# A nanobody against the flagellar repressor FlbT

The starting design is a nanobody (VHH) that sits against a helical surface of FlbT, a flagellar biosynthesis repressor from Alphaproteobacteria, using both framework and loops. All structures and changes in binding described here are computed, and none is measured.

Target: MHSETQSVAIEPGRTFIINGAVVKIDDNGSSLKLDSTASLLTEDHILTEEQATTPAKRIYLMLLSMHINPGAYRTYYIPFMDRMIEFLRGCEIREVRQGLMTILKCVESGRYSEALEACRALMLFESNILQDGAVAQ

Starting design: QVQLQESGGGLVQAGGSLRLSCAGSGRLGSDYSVAWFRQAPGKEREFVSSIRMKSGVKVYRDSVKGRFTIARDNAANAVYLQMNSLKPEDTAVYYCAALDLDEYQLYWGQGTQVTVSS

Predicted starting complex, target first:
């Protein structure tokens, strides 16, 4: 899906509303202030298809898609469920199974920011196990 | 301790209908989902439909939307899948699953064969 891009000049002290979040540029233009209800994903929490090389990362990509495209929930939920069930059936590691069930509970409750956080924890666990060379695909 | 049993599968001509049932024994928590999956020979198991028992929210795979209906029987703690306008590509073993969101447990049934002849 293509989306249009926009450019906005950033000036110190300016306030913006982006998707309902109040964002304020500080007085020297070097940082952003967000209201306490804002949810933020930084670049290191954004995953591309090329980077989704493990089962947990593939689930993360589906969660990210559902988070940023709520109108297309069903489009991403079905592949998410397919990937979840493949992982649950292929892995007996307790921490992985508990992480996957936590993610599913968050998705079923519409709490995608929490689902993404839980999935990042799972990706870290998966990375540690992969250093030992014994983890599910 | 939860055991799920599917029933209602069989052989049907294309365009026909079948009704699958998923009956459980044992105790699930207060918040759970029931889902149907299917697996055709040589293919991976795929999601078909689900219902969140507490809220009644239903989801359908696009290829079955409008043809299949998932519904609950709260009194019997059972779920059924009404399958209309069946096609040969619906041929598979159909499995029900219960996802207990309180206890973080997943239970599977044994599966029931659905065969749709052209």
């Amino acid at each position: 899906m293509h989306s249009e891009t926009q450019s906005v000049a950033i000036e110190p002290g300016r306030t913006f509303i982006i998707n309902g979040a109040v964002v304020k540029i500080d007085d020297n233009g070097s940082s952003l202030k967000l209201d306490s209800t804002a949810s933020l994903l930084t670049e290191d929490h954004i995953l591309t298809e090329e980077q989704a090389t493990t089962p947990a990362k593939r689930i993360y990509l589906m969660l990210l898609s559902m988070h940023i495209n709520p109108g297309a929930y069903r489009t991403y939920y079905i592949p998410f469920m397919d990937r979840m069930i493949e992982f649950l059936r292929g892995c007996e590691i307790r921490e992985v199974r508990q992480g996957l069930m936590t993610i599913l509970k968050c998705v079923e409750s519409g709490r995608y920011s929490e689902a993404l956080e839980a999935c990042r924890a799972l990706m870290l666990f998966e990375s540690n196990i992969l250093q030992d060379g014994a983890v599910a695909q | 301790q939860v055991q799920l049993q599917e029933s209602g599968g069989g052989l049907v001509q294309a365009g026909g209908s079948l009704r699958l049932s998923c009956a459980g024994s044992g105790r699930l928590g207060s918040d759970y989902s029931v889902a149907w999956f299917r697996q055709a020979p040589g293919k991976e198991r795929e999601f078909v439909s689900s219902i969140r028992m507490k809220s009644g929210v239903k989801v359908y795979r696009d290829s079955v939307k409008g043809r299949f209906t998932i519904a609950r029987d709260n009194a019997a703690n059972a779920v059924y899948l009404q399958m209309n306008s069946l096609k040969p590509e619906d041929t598979a073993v159909y499995y029900c699953a219960a996802l207990d969101l309180d206890e973080y447990q997943l239970y599977w049934g044994q599966g029931t064969q659905v065969t749709v002849s052209s």

Numbering runs sequentially along each chain, without an antibody scheme. The binder's framework residues F37, F47 and W108 cover the target's I78, M81, I85 and R89, and its R61 forms a salt bridge with target D82. CDR2 reaches target Y77 and E108, while CDR3 lies across target L88, M101, L104, K105 and E108. Each mutant is compared with the reference, the best design so far.

## CDR3 and the hydrophobic patch

With L99F, the binder's predicted grip on the target tightens greatly. Leucine at this CDR3 position touches only target L104, whereas phenylalanine also reaches M81, M84, I85 and M101. The broad ring probably fills a hydrophobic patch that leucine leaves partly uncovered. This mutant becomes the reference.

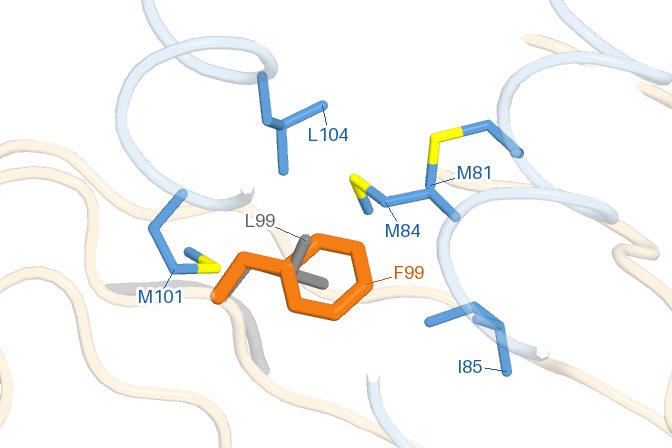
L99F beside target M81, M84, I85, M101 and L104, with the old side chain gray, the new one orange and target residues blue. In every panel, a dashed line is a polar contact in that particular model; some don't hold up in repeat predictions, and the text doesn't count them.

The F99M mutant is predicted to be a worse binder. Methionine keeps target M81 and L104 but loses M84, I85 and M101, although binder R61 gains contact with target I78. Being hydrophobic is apparently not enough, as a slender, flexible chain covers less of the patch than a ring. F99 stays.

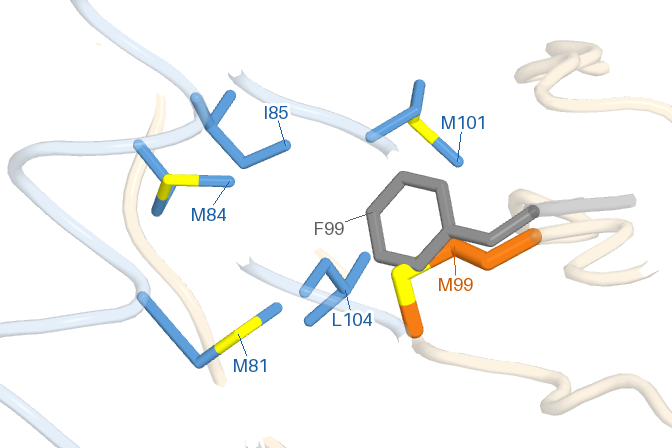
F99M with target M81, M84, I85, M101 and L104.

Once Y104E is introduced, the binder is predicted to hold the target more tightly. In the reference, this CDR3 tyrosine rests against target M101 and T102. Glutamate instead hydrogen-bonds to Q98 and T102 and forms a salt bridge with K105, which plausibly suits the polar rim of the patch. Binder S33 also gains a hydrogen bond to target E108, while F99 trades target M81 and I85 for K105. The edit is carried forward.

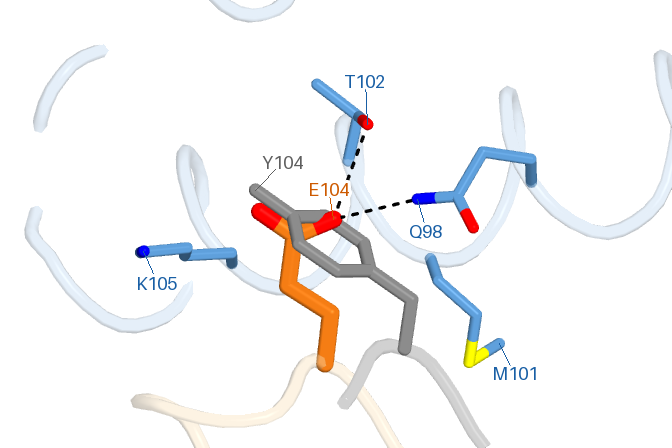
Y104E with target Q98, M101, T102 and K105.

If the binder takes on R52P, F99Y and E104T together, its engagement is expected to be impaired. Proline in CDR2 still touches target E108 but cannot replace arginine's hydrogen bond to that residue's backbone. Y99 hydrogen-bonds to E108, yet loses target M101 and K105. Threonine only grazes M101, giving up glutamate's hydrogen bonds and salt bridge. The lost polar contacts may explain the result, but no single edit can be blamed. None is kept.

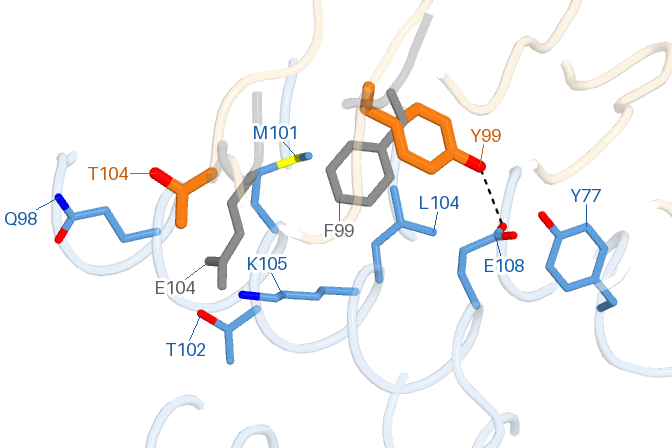
F99Y and E104T with target Y77, Q98, M101, T102, L104, K105 and E108.

The L106P edit leaves predicted affinity about the same. At this CDR3 position, proline keeps leucine's contact with target M101 and adds L88, and binder W108 gains target L88 and R89. Meanwhile, binder S33 and L101 lose their hydrogen bonds to the target. Gains and losses may cancel, and the reference stands.

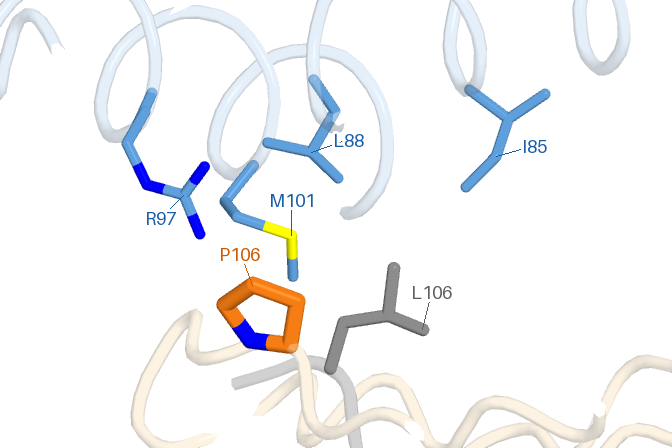
L106P with target I85, L88, R97 and M101.

## CDR1 and CDR2

With S33V, the predicted grip neither tightens nor loosens. Serine in CDR1 hydrogen-bonds to target E108, whereas valine simply leans against it. That hydrogen bond seems dispensable, perhaps because water can satisfy the glutamate equally well. The edit is not adopted.

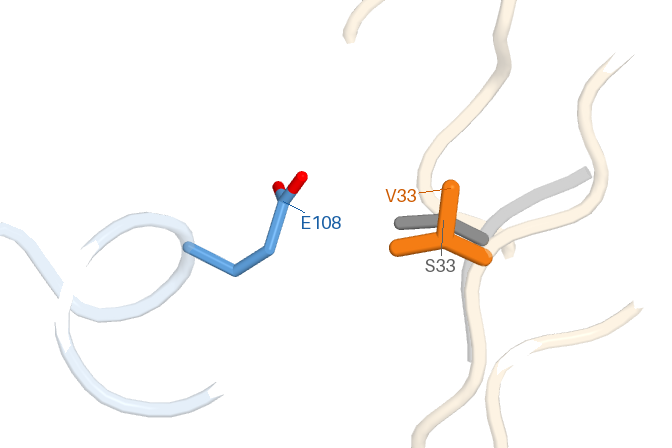
S33V with target E108.

V57Q is probably a neutral change, by prediction. Neither valine nor the longer, polar glutamine makes a lasting target contact from this CDR2 position, so there is little to gain or lose. V57 remains.

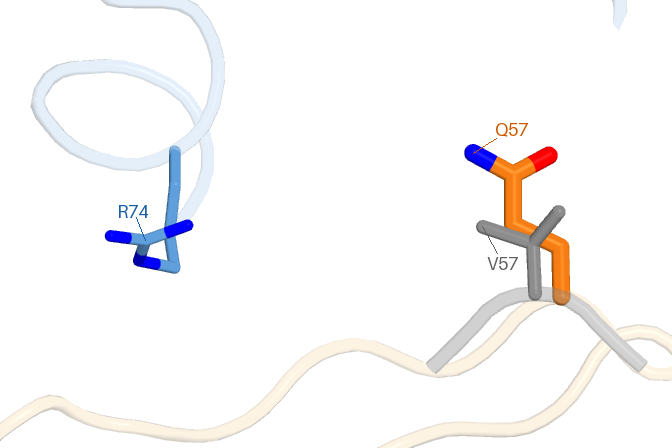
V57Q with target R74.

Carrying V59A, the binder is modelled to bind about as before. This CDR2 valine touches target Y77 and I78, and the smaller alanine keeps only Y77. Its contact with I78 appears to matter little, possibly because binder F47 lies over the same area. The reference is unchanged.

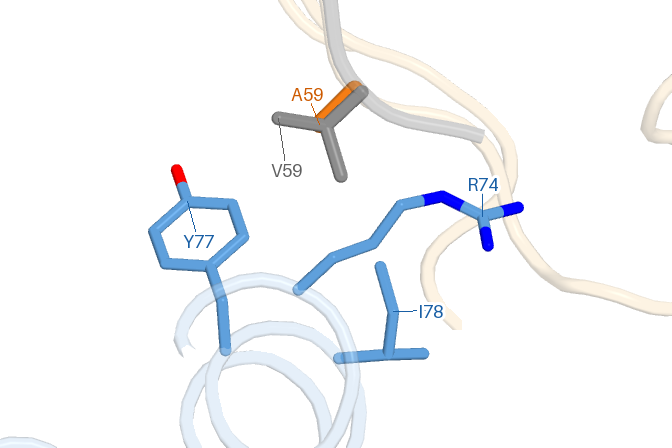
V59A with target R74, Y77 and I78.

## The loops around target K105 and E108

If the binder takes on V57S, L101W and E104I, its predicted engagement is preserved. Position 57 still makes no steady contact. In CDR3, tryptophan keeps leucine's backbone hydrogen bond to target K105 and its contact with E108, and also lies against target L104 and K105. Isoleucine replaces glutamate's polar bonds with nonpolar contacts to target M101 and K105. Added hydrophobic contact may offset the lost bonds, though the edits cannot be separated. None is carried forward.

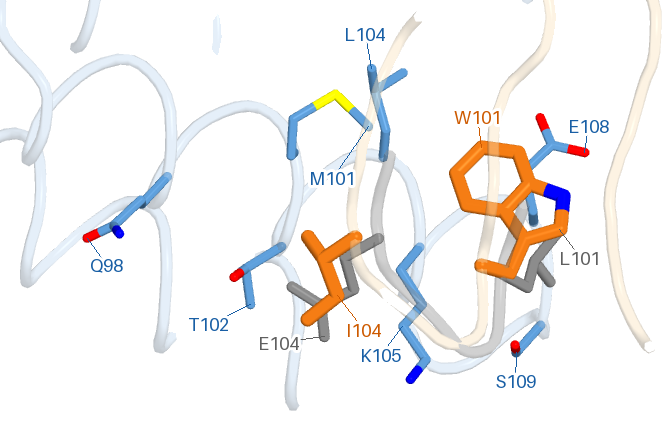
E104I and L101W with target Q98, M101, T102, L104, K105, E108 and S109.

Together, S33V, R52N and E104L increase the binder's predicted affinity. V33 rests against target E108, and N52 hydrogen-bonds to that glutamate, where arginine bound its backbone. Binder L104 gives up the salt bridge and hydrogen bonds to settle against target M101. Binder F99 leaves target K105 and regains M81 and I85, while binder L101 picks up target L104.

Fuller coverage of the hydrophobic patch is a plausible explanation. S33V was neutral alone, which points toward the other edits or the combination, but neither R52N nor E104L is isolated. All three enter the reference.

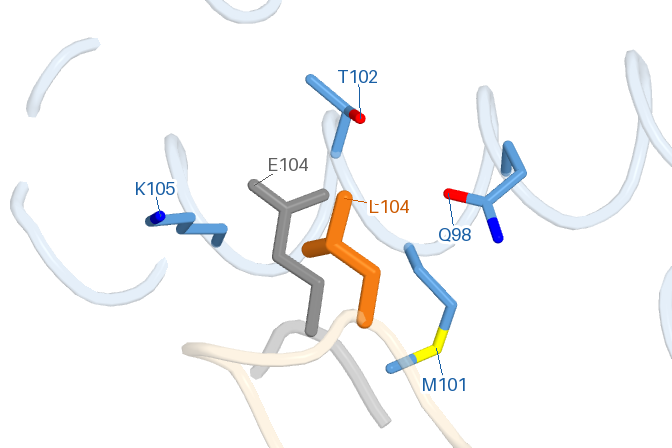
E104L with target Q98, M101, T102 and K105.

## Loop positions away from the target

With D102N, the modelled grip stays much as it was. The edit removes a negative charge from CDR3, but neither side chain has a steady partner on the target. The reference keeps D102.

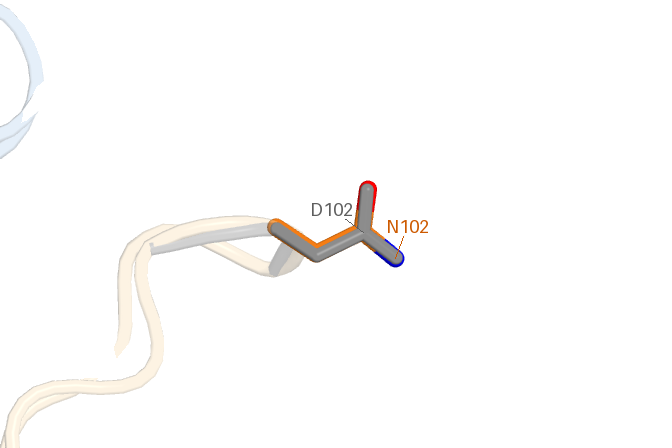
D102N, with no target residue close enough to be drawn.

The G29S mutant is predicted to be neither a better nor a worse binder. Serine allows a backbone less freedom than glycine, but this CDR1 position stays clear of the target either way. The edit is set aside.

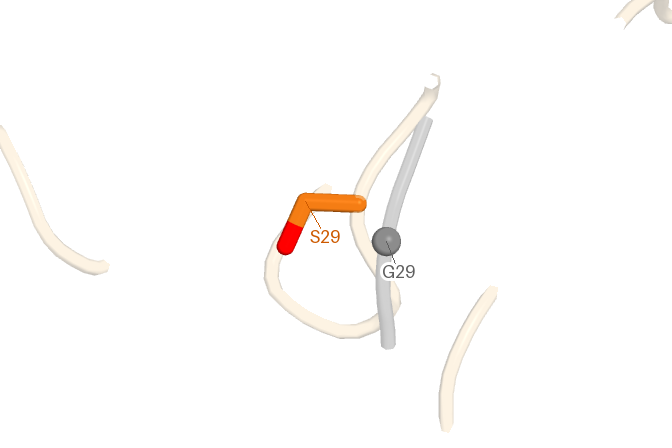
G29S, with no target residue close enough to be drawn.

## CDR3 and the edges of the interface

Once L106M is made, the binder is expected to bind about as tightly as before. Leucine touches target L88, and the longer methionine extends to R97 and M101 as well. In the framework, R45 gains target I85 while W108 loses target R89. As with proline, wider contact here brings no predicted benefit, so L106 stays.

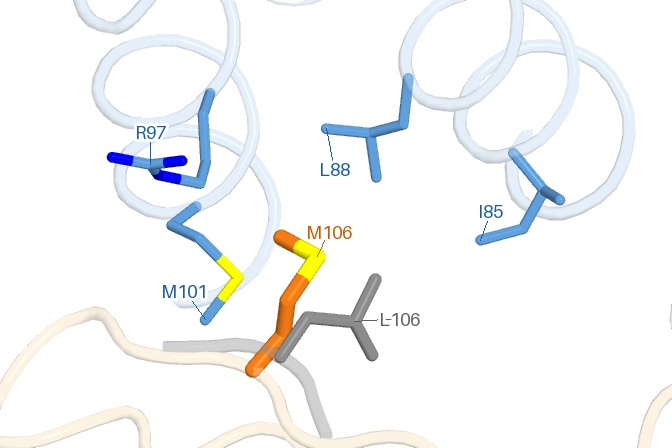
L106M with target I85, L88, R97 and M101.

If F99Y, L104E and Q105Y are combined, engagement is predicted to hold roughly steady. Y99 loses target M81, M84 and I85, but remains against M101 and L104 and hydrogen-bonds to the backbone of M101 and K105. Binder E104 exchanges contact with target M101 for a hydrogen bond to T102 and a salt bridge with K105. Binder position 105 only brushes target M101, before and after. New polar bonds, including one from binder S50 to target Y77, may make up for the lost hydrophobic contact. The reference is retained.

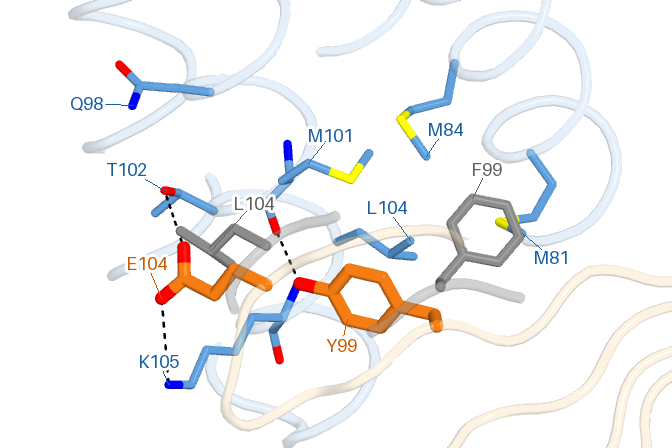
F99Y and L104E with target M81, M84, Q98, M101, T102, L104 and K105.

The S55N edit does not appreciably alter predicted affinity. Serine in CDR2 has no steady target contact, and asparagine only just reaches target E108, probably too lightly to matter. It is not kept.

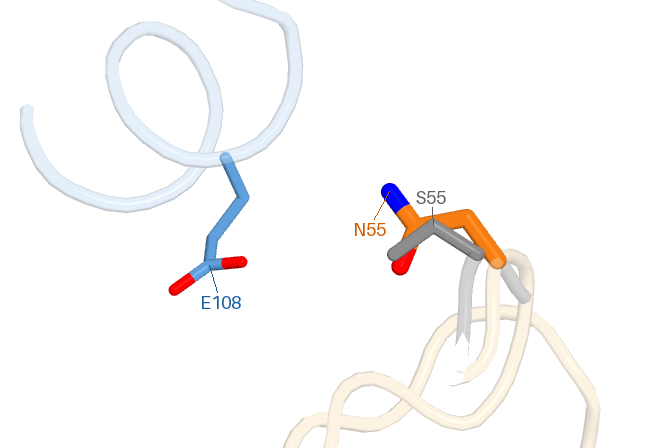
S55N with target E108.

With Q105G, the predicted grip is essentially unchanged. Glutamine and glycine alike only skim target M101, so this CDR3 side chain appears to contribute little. Q105 remains.

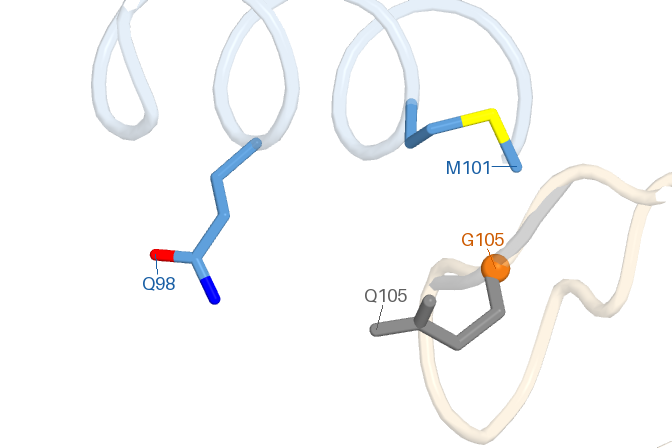
Q105G with target Q98 and M101.

## What the target asks of a binder

The best design overall carries S33V, R52N, L99F and Y104L relative to the start. It is predicted to bind far better, and its interface is modelled with confidence.

Final design: QVQLQESGGGLVQAGGSLRLSCAGSGRLGSDYVVAWFRQAPGKEREFVSSINMKSGVKVYRDSVKGRFTIARDNAANAVYLQMNSLKPEDTAVYYCAAFDLDELQLYWGQGTQVTVSS

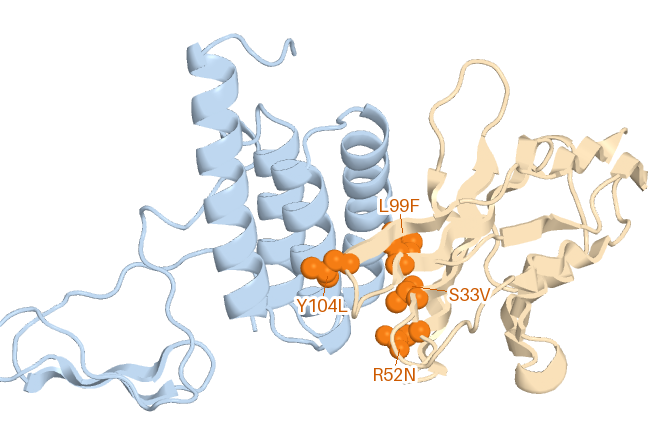
The final complex, with the target pale blue, the binder pale orange and side chains that differ from the start as orange spheres.

Above all, the predictions favor phenylalanine at binder position 99, covering target M81, M84, I85, M101 and L104. Leucine and methionine fare worse, and tyrosine appears only in combinations that bring no gain.

At binder position 104, the predictions allow two kinds of side chain. Glutamate pairs with target K105 and outperforms tyrosine, while leucine lies against target M101 in the best design, accompanied by V33 and by N52, which hydrogen-bonds to target E108.

Binder L101 supports this region with a backbone hydrogen bond to target K105. Framework F37, F47 and W108 supply aromatic surface over the target helix bearing M81 and I85, and R61 pairs with target D82. These framework residues are never varied, so their importance is inferred from contacts alone, and the cost of the remaining like-charge pairs (binder E44 near target E86, binder R45 near target R89) is unknown.

The predictions argue against shrinking the side chain at binder position 99, and against combining R52P, F99Y and E104T. They show little to gain from the edits tried at binder positions 29, 55, 57, 59, 102, 105 and 106.